User: The target is an S1 motif domain-containing protein from Streptomyces, possibly a single domain of it: MRDAWTALKQEFPFGSEVTGTVDRVAPFGIFISIDGGRPGSAFADVAGMHHGGTDGSLVMWPEVGDPVTGVVVDHTDGHEQLKLHLR
The starting minibinder has 63 residues: SLDYTYNEVAEIVRRDPEEGAELFKEILREADPGDWSSVIVMMRLLISAEETARIVREVLASQ

Modelled complex:
């Protein structure tokens, strides 16, 4: 028997590209739902977002329901969550 | 509060650093502990390492 988190990590190794839908927005990042995972099974923190200037204050953040694509940079075992840097 | 956007937090911190510090403490208290590394990444984009460490220590001392 194989749990869902182990399967998700095997499907999306470091460096792979993932597409999902924004599930929730917080000031420190966005939670992303992907196929084969629970709602919010992927996450992008502020460092993984596009910054629109030298101070980073003009980042255009996706809204809940928007499609997003990112690269897997970490598997966060404590949250069973893929960490993404958005393309 | 977790209802703020990043840009709203950044604007508060820029205009009123003391209000910003209290907001960071509120965010840390409301966030799941596993999200703290991401909250700290956000804080380091907006304030110094020394200020970040002070705020984190204050929240930990209050628990």
């Amino acid at each position: 028997m194989r749990d869902a988190w182990t399967a998700l990590k095997q499907e999306f190794p470091f460096g792979s590209e993932v597409t999902g839908t924004v599930d929730r927005v917080a000031p420190f990042g966005i939670f992303i739902s992907i196929d084969g995972g629970r709602p919010g099974s992927a996450f992008a923190d502020v460092a993984g977002m596009h910054h629109g200037g030298t101070d980073g204050s003009l980042v255009m953040w996706p809204e809940v329901g928007d499609p997003v694509t990112g690269v897997v940079v970490d598997h966060t075992d404590g949250h069973e969550q893929l960490k993404l840097h958005l393309r | 509060s977790l209802d703020y956007t990043y840009n709203e937090v950044a604007e508060i911190v820029r205009r009123d650093p003391e209000e910003g510090a209290e907001l960071f403490k509120e965010i840390l208290r409301e966030a799941d502990p596993g999200d703290w590394s991401s909250v700290i990444v956000m804080m380091r984009l907006l304030i110094s390492a020394e200020e970040t460490a002070r705020i984190v220590r204050e929240v930990l001392a209050s628990q």
Where do they meet?

Reply: The target offers a largely hydrophobic surface, including P27, F28, F31, F43, V46, A47 and W61, along with polar D45, H79 and Q81. The binder meets it mainly through helix 3, with further contacts from helices 1 and 2. All structures and outcomes here are computed predictions, unconfirmed by experiment. Each step alters the template, meaning the best design so far, and residues are the binder's unless assigned to the target.

User: What does Y4F+V41I do?

Reply: Y4, in a loop, grazes target A26 and P27, while V41 in helix 3 rests on target A47. The pair is expected to be neutral, so the template stays. F4 keeps the same light contacts, and I41 only brushes target D45 and A47.

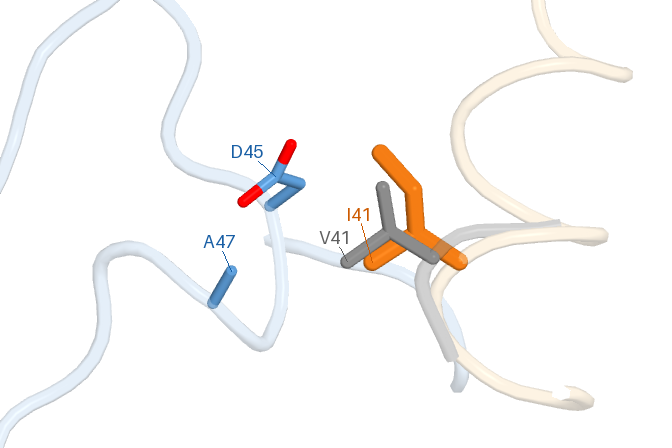
V41I is shown with the old side chain in gray, the new one in orange, and target D45 and A47 in blue. These views use one predicted model apiece and draw its polar contacts as dashes; the text goes by what most predictions agree on, which may be fewer bonds.

User: And Y4F+Y6R?

Reply: Alongside the peripheral Y4, this replaces Y6 in helix 1, which lies against target V46 and W61. The step is expected to hurt, and the binder cannot be placed reliably. Since Y4F is tolerated in the previous pair, the likelier cause is a charged arginine facing hydrophobic partners.

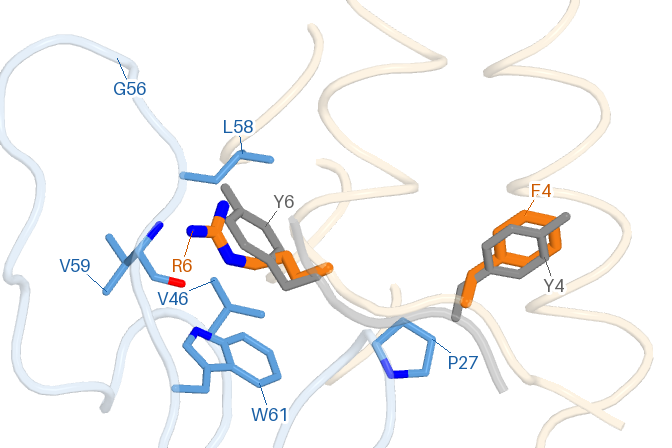
Y4F+Y6R appears with target residues including P27, V46, V59 and W61.

User: What about S1G+M42G?

Reply: S1, at the chain's tip, skims target P27, whereas M42 in helix 3 nestles among target P27, F28 and V46. These replacements are expected to hurt, leaving no dependable pose. Glycine at 42 probably empties a hydrophobic contact and loosens the helix, though its effect is not isolated.

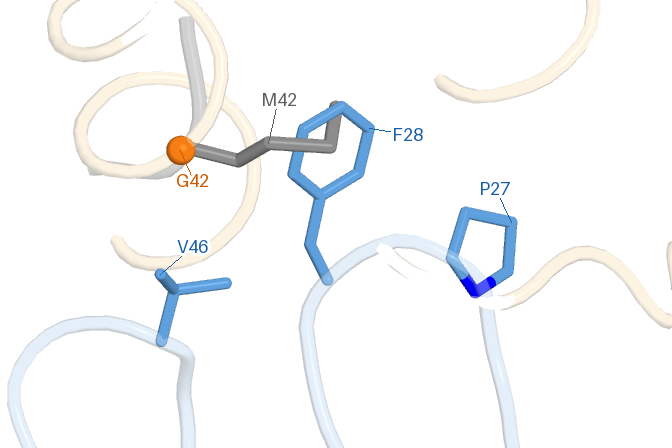
M42G is seen beside target P27, F28 and V46.

User: How does Y4V+V9L fare?

Reply: Both Y4 and helix 1's V9 lightly touch target P27, and Y4 also reaches target A26. Little change is expected, and the template stands. Both new side chains graze target P27, while N7 loses its hydrogen bond to the backbone of target V59, suggesting that this bond is dispensable.

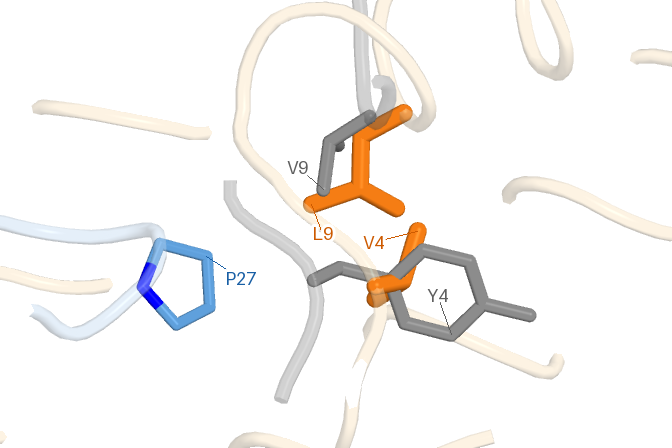
Y4V+V9L is drawn with target P27.

User: What happens with D35E+M42Q?

Reply: In helix 3, D35 leans on target F28, and M42 on target P27, F28 and V46. The prediction is that this hurts, and the new contacts are uncertain. Glutamate keeps the charge at 35, so suspicion falls more on glutamine, which is about methionine's size but brings a polar amide to a nonpolar patch.

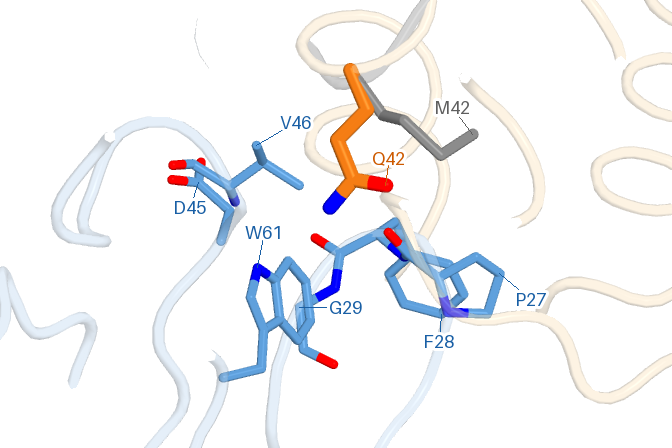
M42Q is overlaid on the template's pose, near target P27, F28 and V46.

User: And Y4S+I27V?

Reply: Y4 skirts target A26 and P27, and I27 in helix 2 presses on that same proline. This pair is expected to hurt, with no trustworthy placement of the binder. The shorter valine may leave a gap against the proline, although serine could contribute too.

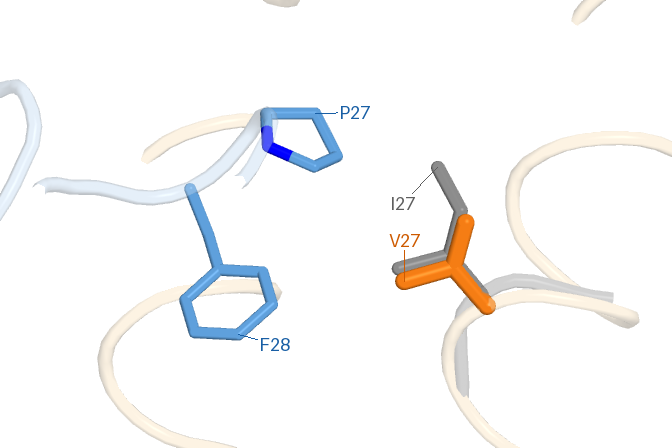
I27V is laid onto the template's pose beside target P27 and F28.

User: What comes of V9M+D32T?

Reply: V9 just reaches target P27, and the loop residue D32 just reaches target H79. Replacing both is expected to hurt, and no clear pose emerges. Such faint original contacts do not explain the loss.

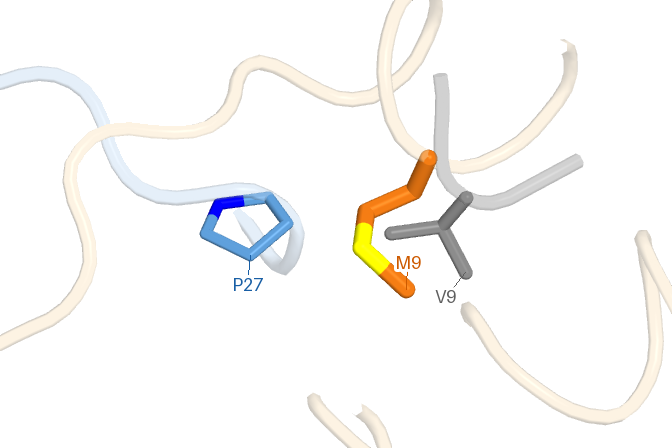
V9M is shown next to target P27.

User: What about N7Q+A10R?

Reply: Both sit in helix 1, where N7 hydrogen-bonds to the backbone of target V59 and A10 has no consistent target partner. This step is expected to help, and it becomes the template. Q7 brushes target V59 and W61, and R10 makes no lasting contact, so the interface offers no clear explanation. Glutamine generally suits helices better than asparagine, which might matter, but neither replacement is tested alone.

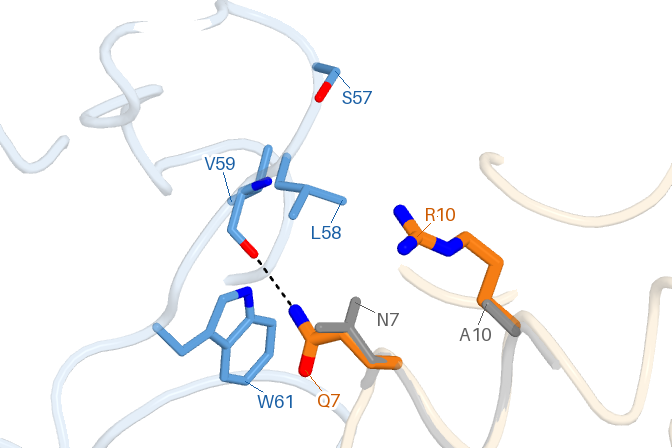
N7Q+A10R appears with target S57, L58, V59 and W61.

User: What does Y6F do?

Reply: In this template, Y6 lies against target P27, V46 and W61. Removing its hydroxyl is expected to make little difference, so tyrosine stays. F6 keeps the same partners, which implies that the ring does the work.

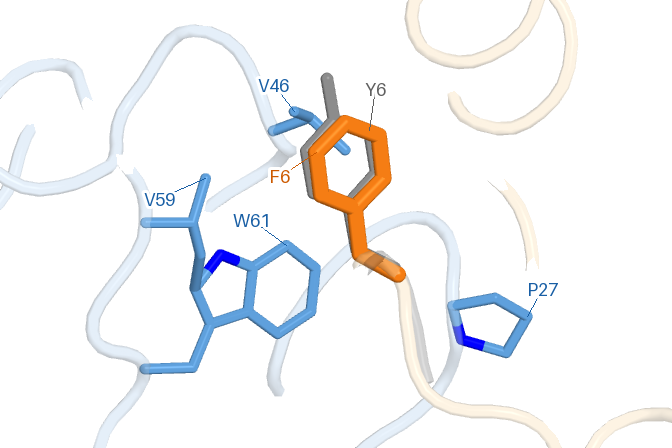
Y6F is seen among target P27, V46, V59 and W61.

User: And Y4K+V39I?

Reply: Y4 grazes target A26 and P27, while V39 in helix 3 sits against target F28. The expected effect is neutral, and neither replacement is kept. K4 and I39 preserve those contacts, so position 39 apparently has room for a slightly larger hydrophobic group.

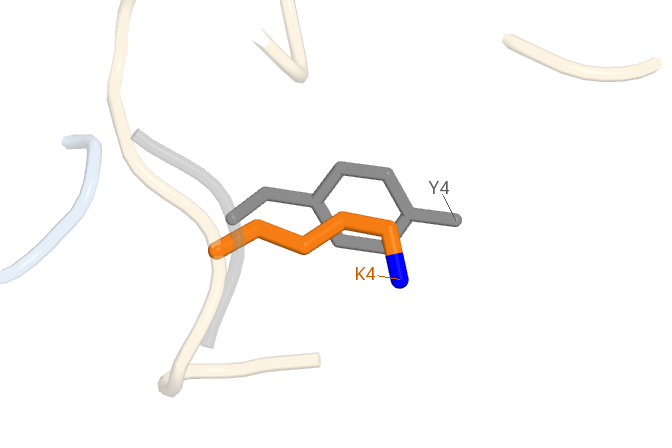
Y4K is shown with no target residue near enough to draw.

User: How about Y6K+D32T?

Reply: The Y6 ring covers target P27, V46 and W61, and D32 lightly meets target H79. This is expected to hurt badly, and the binder has no reliable pose. D32T appears in an earlier unfavorable pair and may share the blame, but lysine, like arginine, seems poorly matched to the hydrophobic surroundings of position 6.

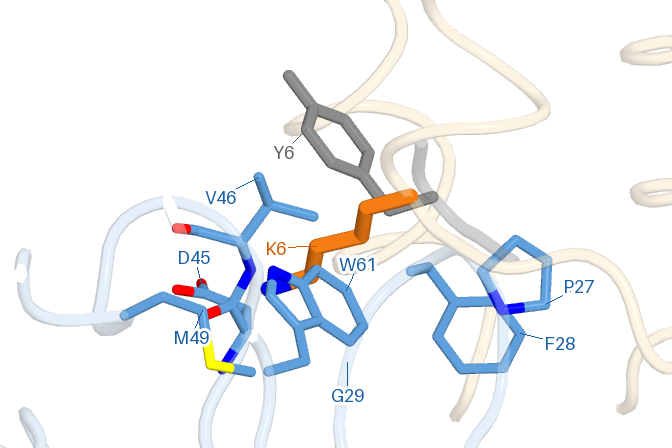
Y6K is superimposed on the template's pose, with target residues including P27, V46 and W61.

User: What does Y4V do alone?

Reply: Y4 still makes only glancing contact with target A26 and P27. Valine is expected neither to help nor to hurt, leaving the template unchanged. It settles more closely on target P27, but that extra packing seems to count for little.

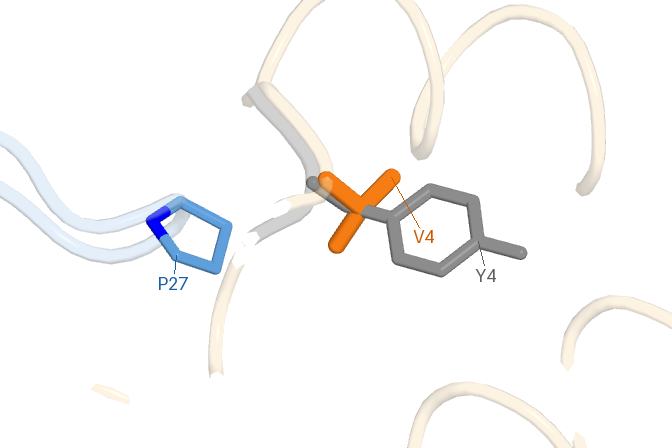
Y4V is drawn beside target P27.

User: And V41L?

Reply: V41, in helix 3, now only skims target D45 and A47. Leucine is expected to help and is carried forward. L41 packs against target D45. Isoleucine here, paired with Y4F, brings no gain, so shape may matter more than bulk: leucine branches farther from the backbone and is also more comfortable in a helix.

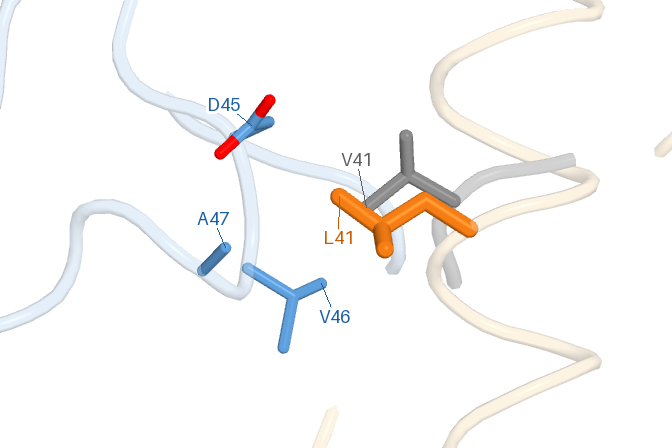
V41L appears with target D45, V46 and A47.

User: What happens with Y6V+I27T?

Reply: Here Y6 rests on target V46 and W61, and I27 on target P27. The pair is expected to hurt severely, and its contacts cannot be assigned with confidence. Valine lacks the ring's reach and threonine is smaller and more polar than isoleucine, so both hydrophobic contacts may suffer.

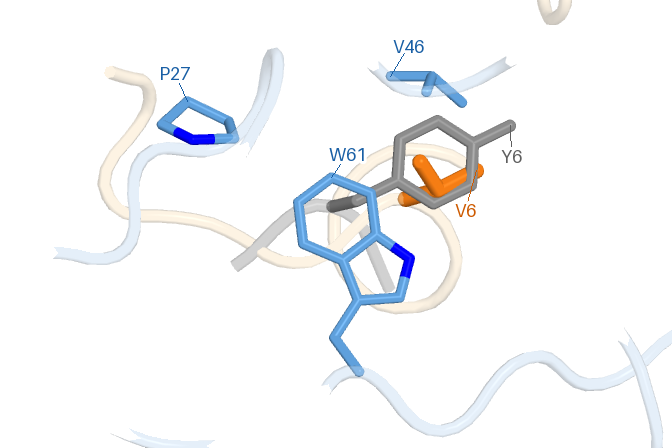
Y6V is placed on the template's pose by target P27, V46 and W61.

User: And with Y6W+I27V?

Reply: The same contacts are involved, Y6 with target V46 and W61, and I27 with target P27. Again the replacements are expected to hurt greatly, giving no settled pose. Tryptophan may be too bulky, but I27V also belongs to an earlier unfavorable pair, so the ring cannot be singled out.

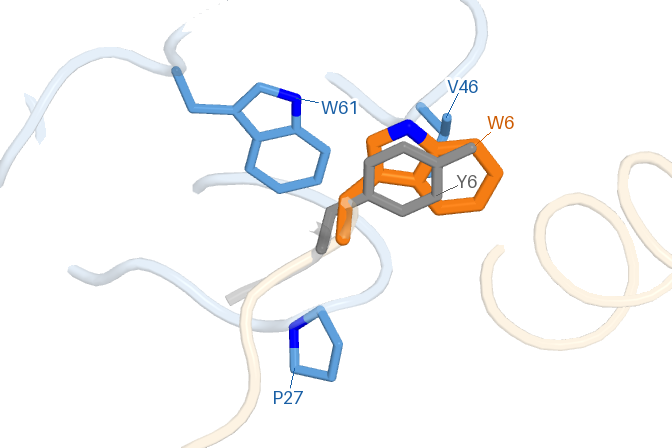
Y6W is shown with target P27, V46 and W61.

User: What about A31V?

Reply: A31 lies in a loop, tucked against target F28. No appreciable change is expected, so alanine remains. V31 meets the same ring, while Q7 loses a hydrogen bond that it makes in this template to the backbone of target V59. Added bulk here seems to offer no net benefit.

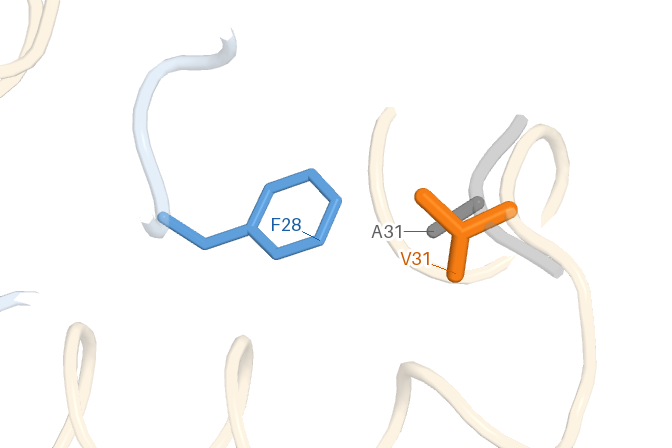
A31V is seen next to target F28.

User: How does D3G+D35Y fare?

Reply: D3, in the opening loop, has no regular target partner, and D35 in helix 3 touches target F28. Together the replacements are expected to help, and both enter the template. G3 remains unengaged, but Y35 packs against target F28, F31, F43 and H79 and hydrogen-bonds to target Q81.

Other contacts shift too. S38 gains packing and a hydrogen bond with target D45, and I27 reaches target F28. Meanwhile Y6 leaves target V46, L41 stops packing against target D45, and the G34 backbone loses its hydrogen bond to target H79. Tyrosine plausibly drives the gain, offering a ring to an aromatic cluster and a hydroxyl to its polar edge, though D3G cannot be ruled out.

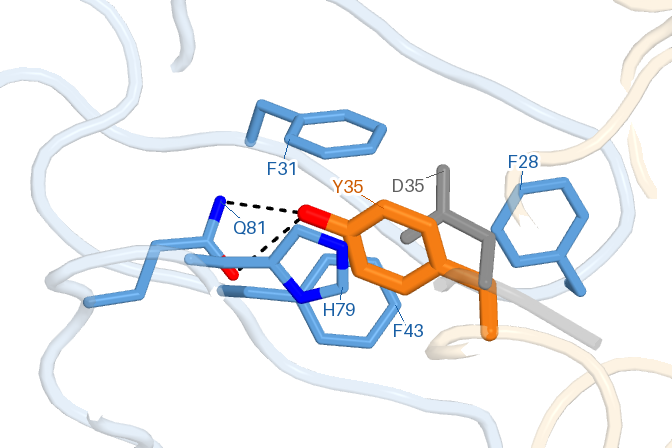
D35Y is drawn among target F28, F31, F43, H79 and Q81.

User: What does S38L+L45M do?

Reply: Both are in helix 3. S38 fits against target F28, F43 and D45, hydrogen-bonding to the aspartate, and L45 lies on target V46. This step is expected to hurt a great deal, with no convincing pose. Leucine cannot make serine's hydrogen bond and probably crowds a tight spot, although methionine may play a part.

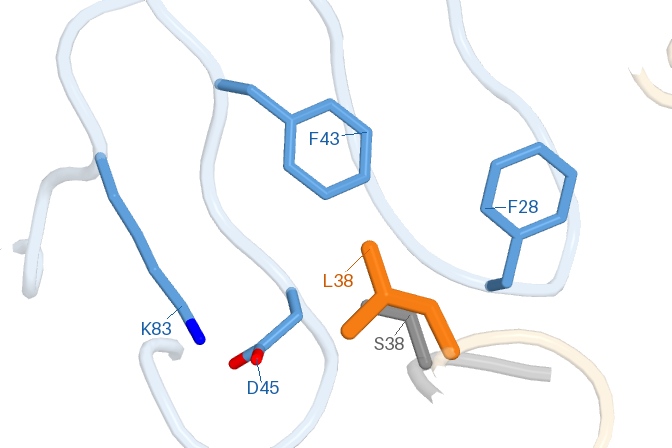
S38L appears beside target F28, F43, D45 and K83.

User: And F24L+L45I?

Reply: F24 in helix 2 has no persistent contact with the target, while L45 rests on target V46. The combination is expected to help and becomes the template. L24 stays out of the interface, I45 keeps the same partner, and I27 no longer packs against target F28. These contacts leave the gain unexplained, though a better fit within the binder or against the target's valine is possible.

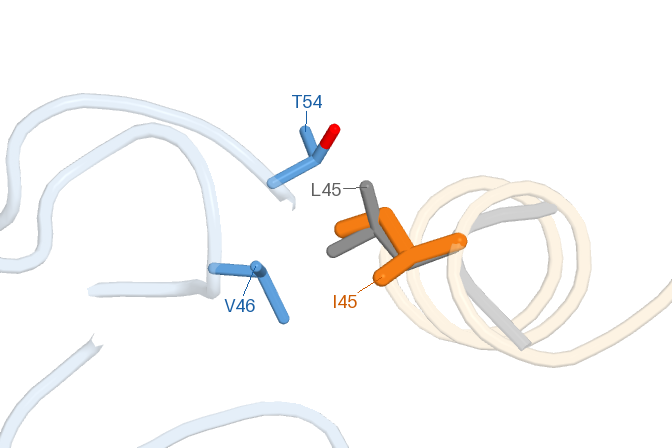
L45I is shown with target V46 and T54.

User: Which design comes out best overall?

Reply: The one carrying D3G+N7Q+A10R+F24L+D35Y+V41L+L45I is predicted to be far better than the start, with a confidently modelled interface. Its sequence is: SLGYTYQEVREIVRRDPEEGAELLKEILREADPGYWSSVILMMRILISAEETARIVREVLASQ

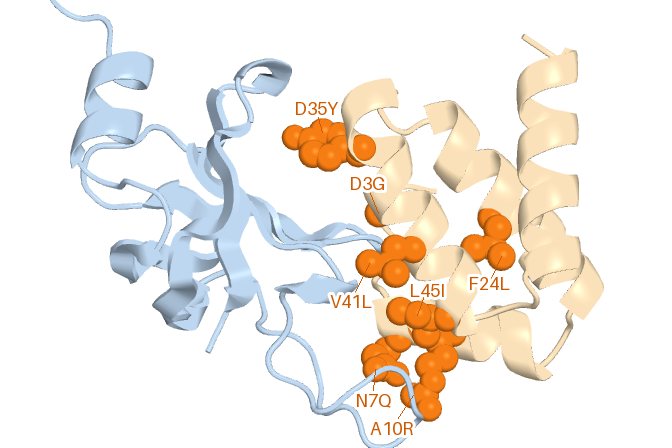
The whole final complex shows the target in pale blue and the binder in pale orange, with side chains that differ from the start as orange spheres.

User: What does this target want from a binder?

Reply: The predictions favor hydrophobic cover for target P27 and F28. In the best design, Y6, V9 and I27 meet the proline, A31 and V39 meet the phenylalanine, and M42 spans both. Position 6 also reaches target W61 and does about equally well with tyrosine or phenylalanine.

Along helix 3, the favored pattern has tyrosine at 35, lying in the target's aromatic cluster and hydrogen-bonding to target H79 and Q81, and a small, polar serine at 38, bonding to target D45. Leucine at 41 ends up against target V46 and A47, and isoleucine at 45 against target V46. Position 4 accepts varied side chains without benefit.

The predictions disfavor designs with a positive charge or a small residue at 6, a shorter side chain at 27, leucine at 38, or glycine or glutamine at 42. Those warnings all come from paired replacements, so each is an inference about the position concerned.